Biochemist: The target is a nuclease from Alphaproteobacteria, possibly just one domain of it: MLYEVANFWNQESKSDDTNLLTCSTLTAVDGDTVKCDGVNMRDMGPGKPFVSGYDTPEIIRPKCQQELELGRAAKARMQELLNQPGVKVFDSGQRDRYKRPLVWVVLPSGKRAGSVLLSEGLAQKWFKGYRANWCD

The starting binder is a nanobody: EVQLVESGGGLVQPGGSLRLSCVGSGRTFRIALMGWYRQAPGQEPEFLARIFNSGKLQYADSVKGRFTISRDLAKSTVYLQMDYLKPEDTAVYYCNAFLDSRSGAAWGQGTQVTVSS

Co-folded model of the target and the binder:
Amino acid sequence: MLYEVANFWNQESKSDDTNLLTCSTLTAVDGDTVKCDGVNMRDMGPGKPFVSGYDTPEIIRPKCQQELELGRAAKARMQELLNQPGVKVFDSGQRDRYKRPLVWVVLPSGKRAGSVLLSEGLAQKWFKGYRANWCD
Amino acid sequence: EVQLVESGGGLVQPGGSLRLSCVGSGRTFRIALMGWYRQAPGQEPEFLARIFNSGKLQYADSVKGRFTISRDLAKSTVYLQMDYLKPEDTAVYYCNAFLDSRSGAAWGQGTQVTVSS
Repeated sequence: MLYEVANFWNQESKSDDTNLLTCSTLTAVDGDTVKCDGVNMRDMGPGKPFVSGYDTPEIIRPKCQQELELGRAAKARMQELLNQPGVKVFDSGQRDRYKRPLVWVVLPSGKRAGSVLLSEGLAQKWFKGYRANWCD
Repeated sequence: EVQLVESGGGLVQPGGSLRLSCVGSGRTFRIALMGWYRQAPGQEPEFLARIFNSGKLQYADSVKGRFTISRDLAKSTVYLQMDYLKPEDTAVYYCNAFLDSRSGAAWGQGTQVTVSS
């Protein structure tokens, strides 16, 4: 993972050879889903397709008011991160069951957007068998 | 439209205390999700504490028991009381506000806290 991530940075200018997507528009749907030119994409942050990632609180069907507030905050923060010049979106080549591309959103700093949300308490690491609790 | 100004940072000895203040917009202040973050050089911002619109509180495990967030709605101010400070708490401390999904975030300019002998 770390070696592949490093190679990703070193190849940032080669869109055809590096799975770099060109997004004329790039917006946050929520804290872990972005829309590139009308296409919803699932951001994996520090994770790998089907193995790990991160989750943000639900906005549509939250279990409590705090989950809704955090979910809206996570969306707002993702949008703020996406507004930076030089944000890159890398396509893993994998799709989820809804056919959404699984991607890595990379900030101009080189950090992954999902990792920033994790450090800011707006997301929790996802792994099989664990369910985040945003209430209490 | 929400503007935030932090104050109260400074140099303090290990074991000491500081109280940070964050003054914001008056009439819309009570509906915002307010929080404190910090950033040390070369590190990502770290969440510390937040107050939900309802008044419920949340703390990061790293500061629970040492830091206390509070607010005074009449003064449009959020506070961070920091006790038992350690050299590891040295950072720039930021206050932020989230109003709703369309308004985005407001951040203050930051206030430096240095914990050193």

Where do they meet?

Structural biologist: On a largely helical surface of the target. The binder's CDR loops cover target Gln66 and the helix residues that follow, while its framework lies against target Lys111 and Ser119 to Gly121. Numbering runs sequentially along each chain, with no antibody scheme. Every structure and binding outcome here is computed, not measured. Each mutant is compared with the parent sequence, meaning the best design so far.

Biochemist: What does S54D do in the binder's CDR2?

Structural biologist: Predicted affinity is essentially unchanged. Serine and aspartate both only graze target Glu69, so the parent sequence stays.

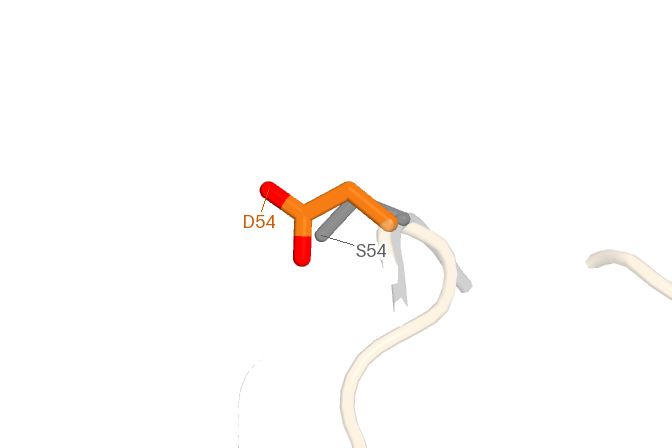
S54D, with the old side chain gray and the new one orange; target residues, blue in these close-ups, are too distant to appear. Throughout, dashed lines are the polar contacts of just the one model drawn; the description keeps to bonds found in a majority of the models.

Biochemist: And D100R, in CDR3?

Structural biologist: That mutant is predicted to bind worse. Asp100 has no stable contact, whereas Arg100 forms a salt bridge with target Glu69 and a backbone hydrogen bond to target Arg72. However, binder Asn53 loses its backbone hydrogen bond to Glu69, and binder Phe98 leaves target Arg77. Those losses may outweigh the gains.

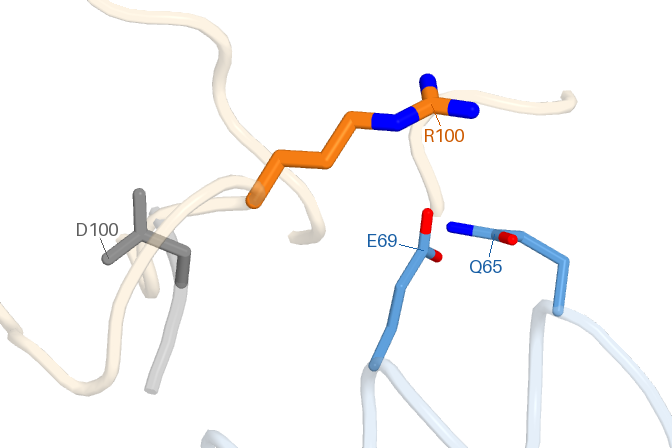
D100R near target Gln65 and Glu69, with the old binder laid onto the new pose.

Biochemist: What about S54R?

Structural biologist: It is predicted to diminish binding. Although the serine just brushes the acidic target Glu69, the arginine mutant has no reliably modelled pose, so contacts cannot tell us why.

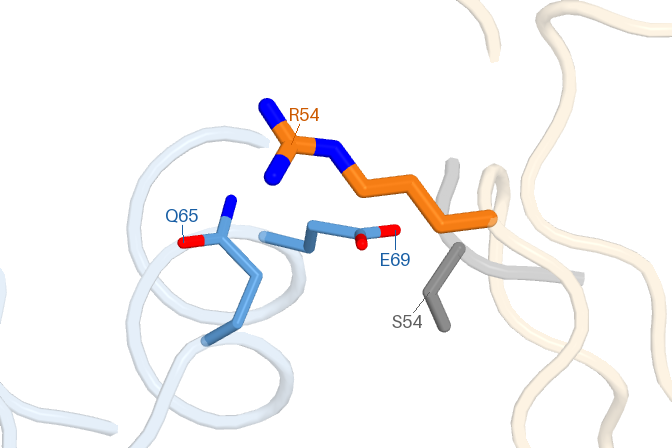
S54R with target Gln65 and Glu69.

Biochemist: How does K56R fare, also in CDR2?

Structural biologist: Predicted affinity increases, and this becomes the parent sequence. Lys56 hardly reaches target Gln66, but Arg56 hydrogen-bonds to it, plausibly helped by its broad guanidinium group. Binder Tyr37 also gains a hydrogen bond to target Glu120, and binder Gln58 one to the backbone of target Gly121. Binder Arg50 gives up its bond to that backbone and shifts its packing from target Leu70 to Leu122.

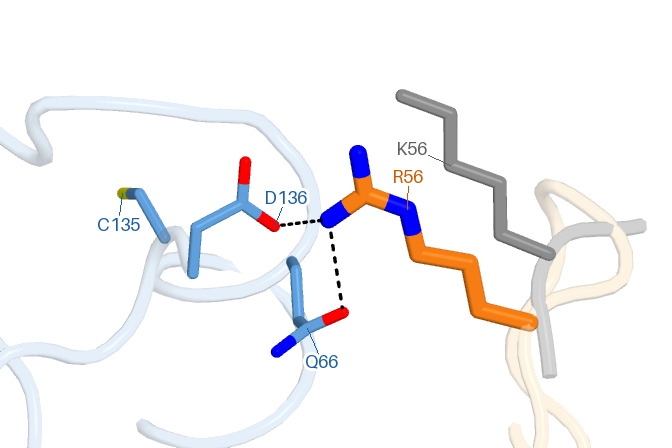
K56R with target Gln66, Cys135 and Asp136.

Biochemist: What happens with F29S, in CDR1?

Structural biologist: It is a much poorer predicted binder. Neither side chain holds on to the target, yet the new Tyr37 and Gln58 bonds disappear and Arg50 reverts to its earlier contacts. A salt bridge from binder Glu44 to target Lys111 does not compensate. I would infer that Phe29 supports the loop's shape from within.

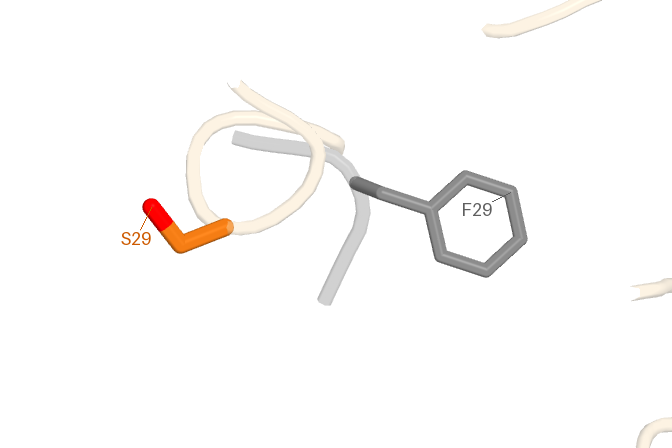
F29S, with the old binder laid onto the new pose and no target residue near enough to draw.

Biochemist: And S54D, now that Arg56 is present?

Structural biologist: Predicted affinity decreases sharply. Asp54 merely skims target Gln66 and Glu69, while binder Arg50 regains target Leu70 and binder Tyr37 loses its bond to target Glu120. These small shifts hardly explain the drop, but a replacement tolerated in one background can evidently be costly in another.

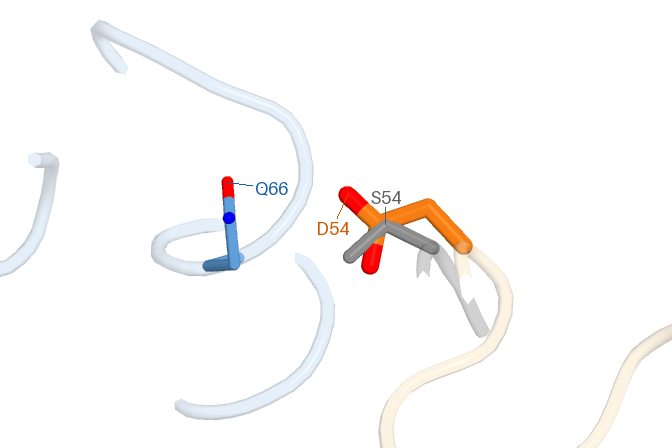
S54D with target Gln66.

Biochemist: What about D100R+A105I, both in CDR3?

Structural biologist: The pair is predicted to boost binding and is carried forward. Ala105 scarcely meets target Glu80, whereas Ile105 rests against Ala76, Arg77 and Glu80. Position 100 goes from lying against target Arg72 to only grazing Glu69. Binder Pro45 and Phe47 regain backbone hydrogen bonds with target Ser119, and binder Leu33 settles on Glu69. The Tyr37 and Asn53 hydrogen bonds are lost, as is the contact of Arg50 with target Leu122. Isoleucine's added nonpolar surface is a plausible cause, but it is never tested alone, so the credit belongs to the pair.

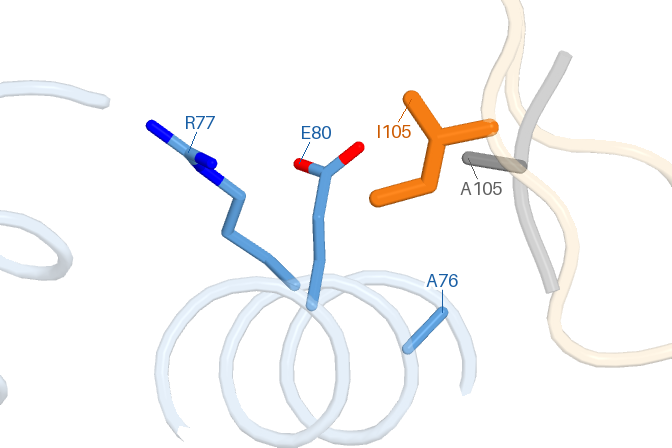
A105I with target Ala76, Arg77 and Glu80.

Biochemist: What does I105K do?

Structural biologist: This mutant is predicted to bind far worse. The isoleucine's fit against target Ala76, Arg77 and Glu80 gives way to an uncertain pose. Lysine could in principle pair with Glu80, but the patch probably favors a compact hydrophobic group over a flexible positive one beside Arg77.

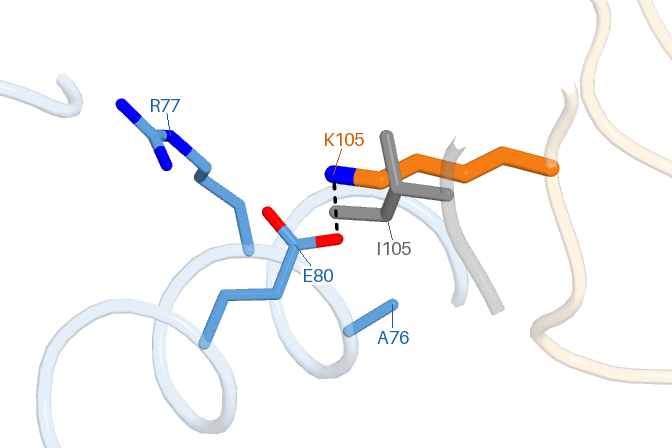
I105K with target Ala76, Arg77 and Glu80.

Biochemist: And R30S, in CDR1?

Structural biologist: Predicted binding stays about level. Neither residue makes a lasting contact with the target, and the parent sequence keeps Arg30.

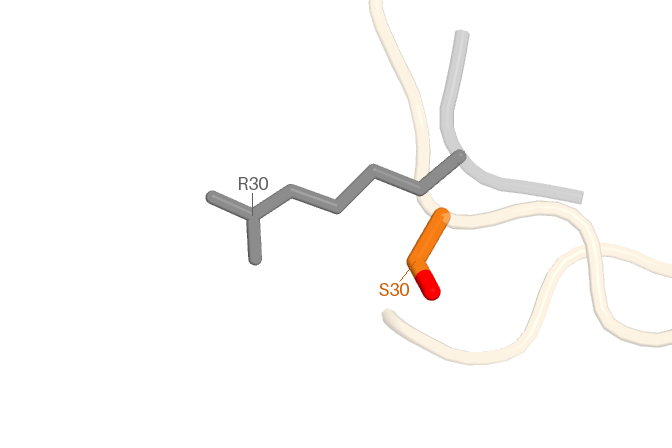
R30S, with no target residue close enough to show.

Biochemist: What if R56K restores the lysine?

Structural biologist: Predicted affinity holds roughly steady. The hydrogen bond to target Gln66 is exchanged for a salt bridge with target Asp136, apparently an even trade in this background. Arg56 stays.

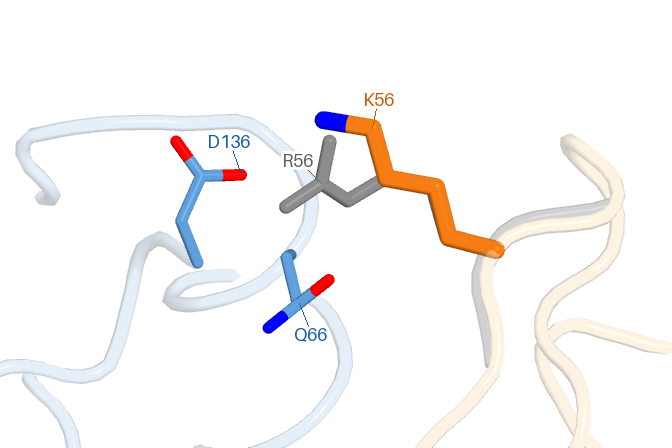
R56K with target Gln66 and Asp136.

Biochemist: How about L33Q, in CDR1?

Structural biologist: It is predicted to diminish binding greatly. Leu33 lies against target Glu69, and with glutamine the complex cannot be modelled with confidence. A polar amide may be a poor substitute for leucine's nonpolar packing.

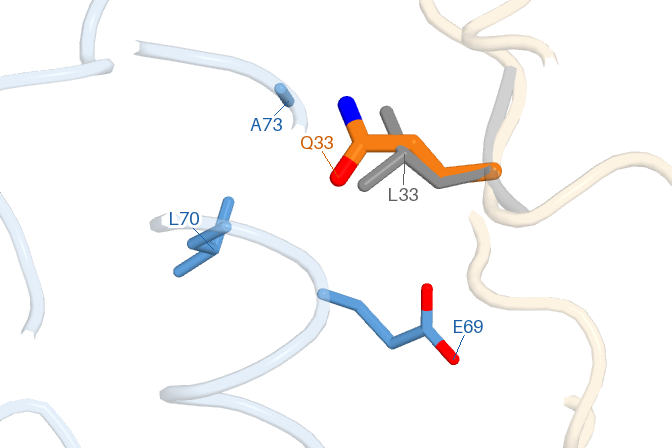
L33Q with target Glu69, Leu70 and Ala73, the mutant laid onto the earlier design's pose.

Biochemist: And F98W, in CDR3?

Structural biologist: Predicted affinity decreases steeply. Phe98 sits on target Ala73, while the tryptophan mutant finds no dependable placement. The small alanine lets a ring come close to the helix, but an indole may be too bulky there.

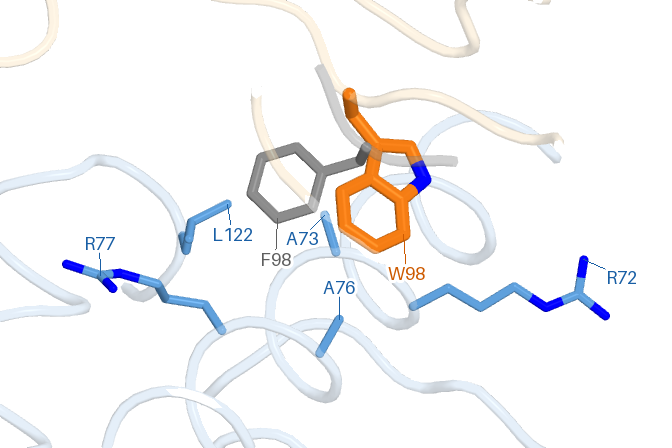
F98W with target Arg72, Ala73, Ala76, Arg77 and Leu122.

Biochemist: What does R102T do in that loop?

Structural biologist: It is predicted to bind about as well as the parent sequence. Neither side chain engages the target consistently, and Arg102 is retained.

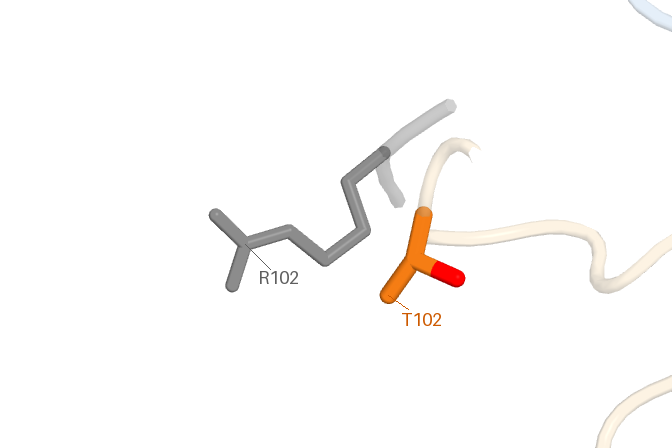
R102T, with no target residue within drawing range.

Biochemist: What about F98E?

Structural biologist: That is a far poorer predicted binder. Glu98 still touches target Ala73 and adds Arg72, and binder Asn53 recovers its backbone bond to target Glu69. But binder Pro45 and Phe47 lose their bonds with target Ser119, and Phe47 leaves Gly121. Taken with the tryptophan result, this suggests that the position needs both phenylalanine's size and its nonpolar character.

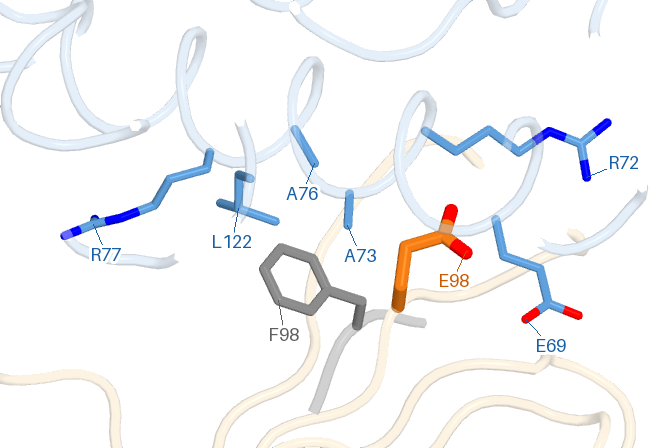
F98E with target Glu69, Arg72, Ala73, Ala76, Arg77 and Leu122.

Biochemist: And N53S, in CDR2?

Structural biologist: It is predicted to bind better, and it becomes the parent sequence. Asn53 has no persistent contact in this background, whereas Ser53 hydrogen-bonds to target Glu69 through both backbone and side chain. The short hydroxyl side chain probably lets the loop approach the carboxylate closely.

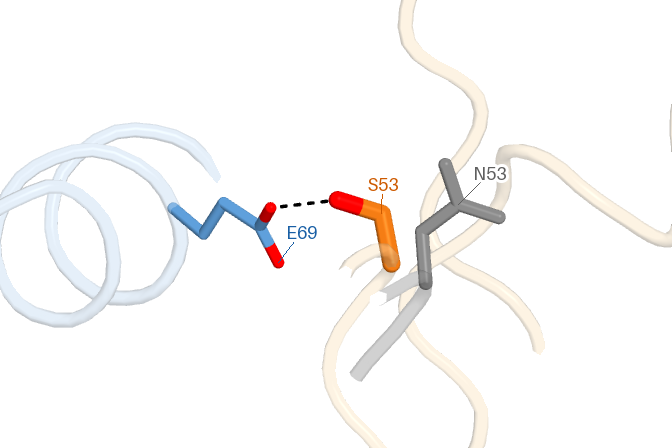
N53S with target Glu69.

Biochemist: How does R56K fare alongside Ser53?

Structural biologist: Predicted affinity is much the same. Lysine keeps the packing against target Gln66 but swaps the hydrogen bond for a salt bridge with target Asp136. Either basic residue seems to find a partner, and Arg56 remains.

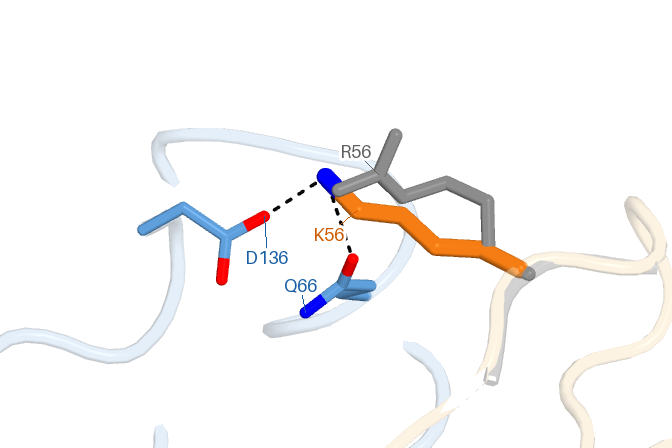
R56K with target Gln66 and Asp136.

Biochemist: Which design comes out best overall?

Structural biologist: The one carrying N53S+K56R+D100R+A105I. It is predicted to bind far better than the starting nanobody, with a confidently modelled interface.

Its sequence is: EVQLVESGGGLVQPGGSLRLSCVGSGRTFRIALMGWYRQAPGQEPEFLARIFSSGRLQYADSVKGRFTISRDLAKSTVYLQMDYLKPEDTAVYYCNAFLRSRSGIAWGQGTQVTVSS

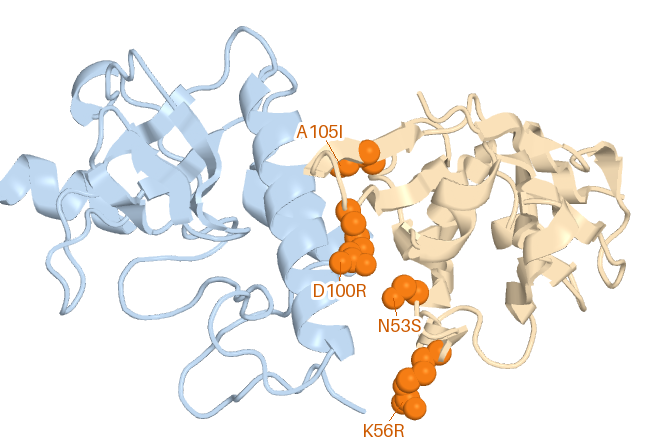
The whole final complex, with the target pale blue, the binder pale orange and the side chains that differ from the start as orange spheres.

Biochemist: So what does this target want from a binder?

Structural biologist: The predictions favor nonpolar packing along its helical face: binder Phe98 on target Ala73, and Ile105 on Ala76, Arg77 and Glu80. Binder Phe52 covers target Gln66, Glu69 and Leu70, and Trp107 lies on Arg77 while hydrogen-bonding to Glu80. They also favor a small hydrogen-bond donor at binder position 53 for target Glu69, and a long basic side chain at 56, either arginine for Gln66 or lysine for Asp136.

The framework carries the rest of the modelled interface. Binder Pro45 and Phe47 make backbone bonds with target Ser119, Tyr37 and Phe47 rest on Glu120, and Glu44 meets Lys111. From CDR2, Arg50 bonds to the backbone of target Glu120 and Gly121. These positions, like 52 and 107, are never varied, so their preferences are untested.

The predictions argue against lysine at binder position 105, a larger ring or an acid at 98, and a charge at 54. They also favor keeping Leu33 and Phe29 over the polar replacements tried, even though Phe29 has no steady target contact. Positions 30 and 102 appear more forgiving. Arg100 is favored only in company with Ile105, a reminder that a new salt bridge is no guarantee of better predicted binding.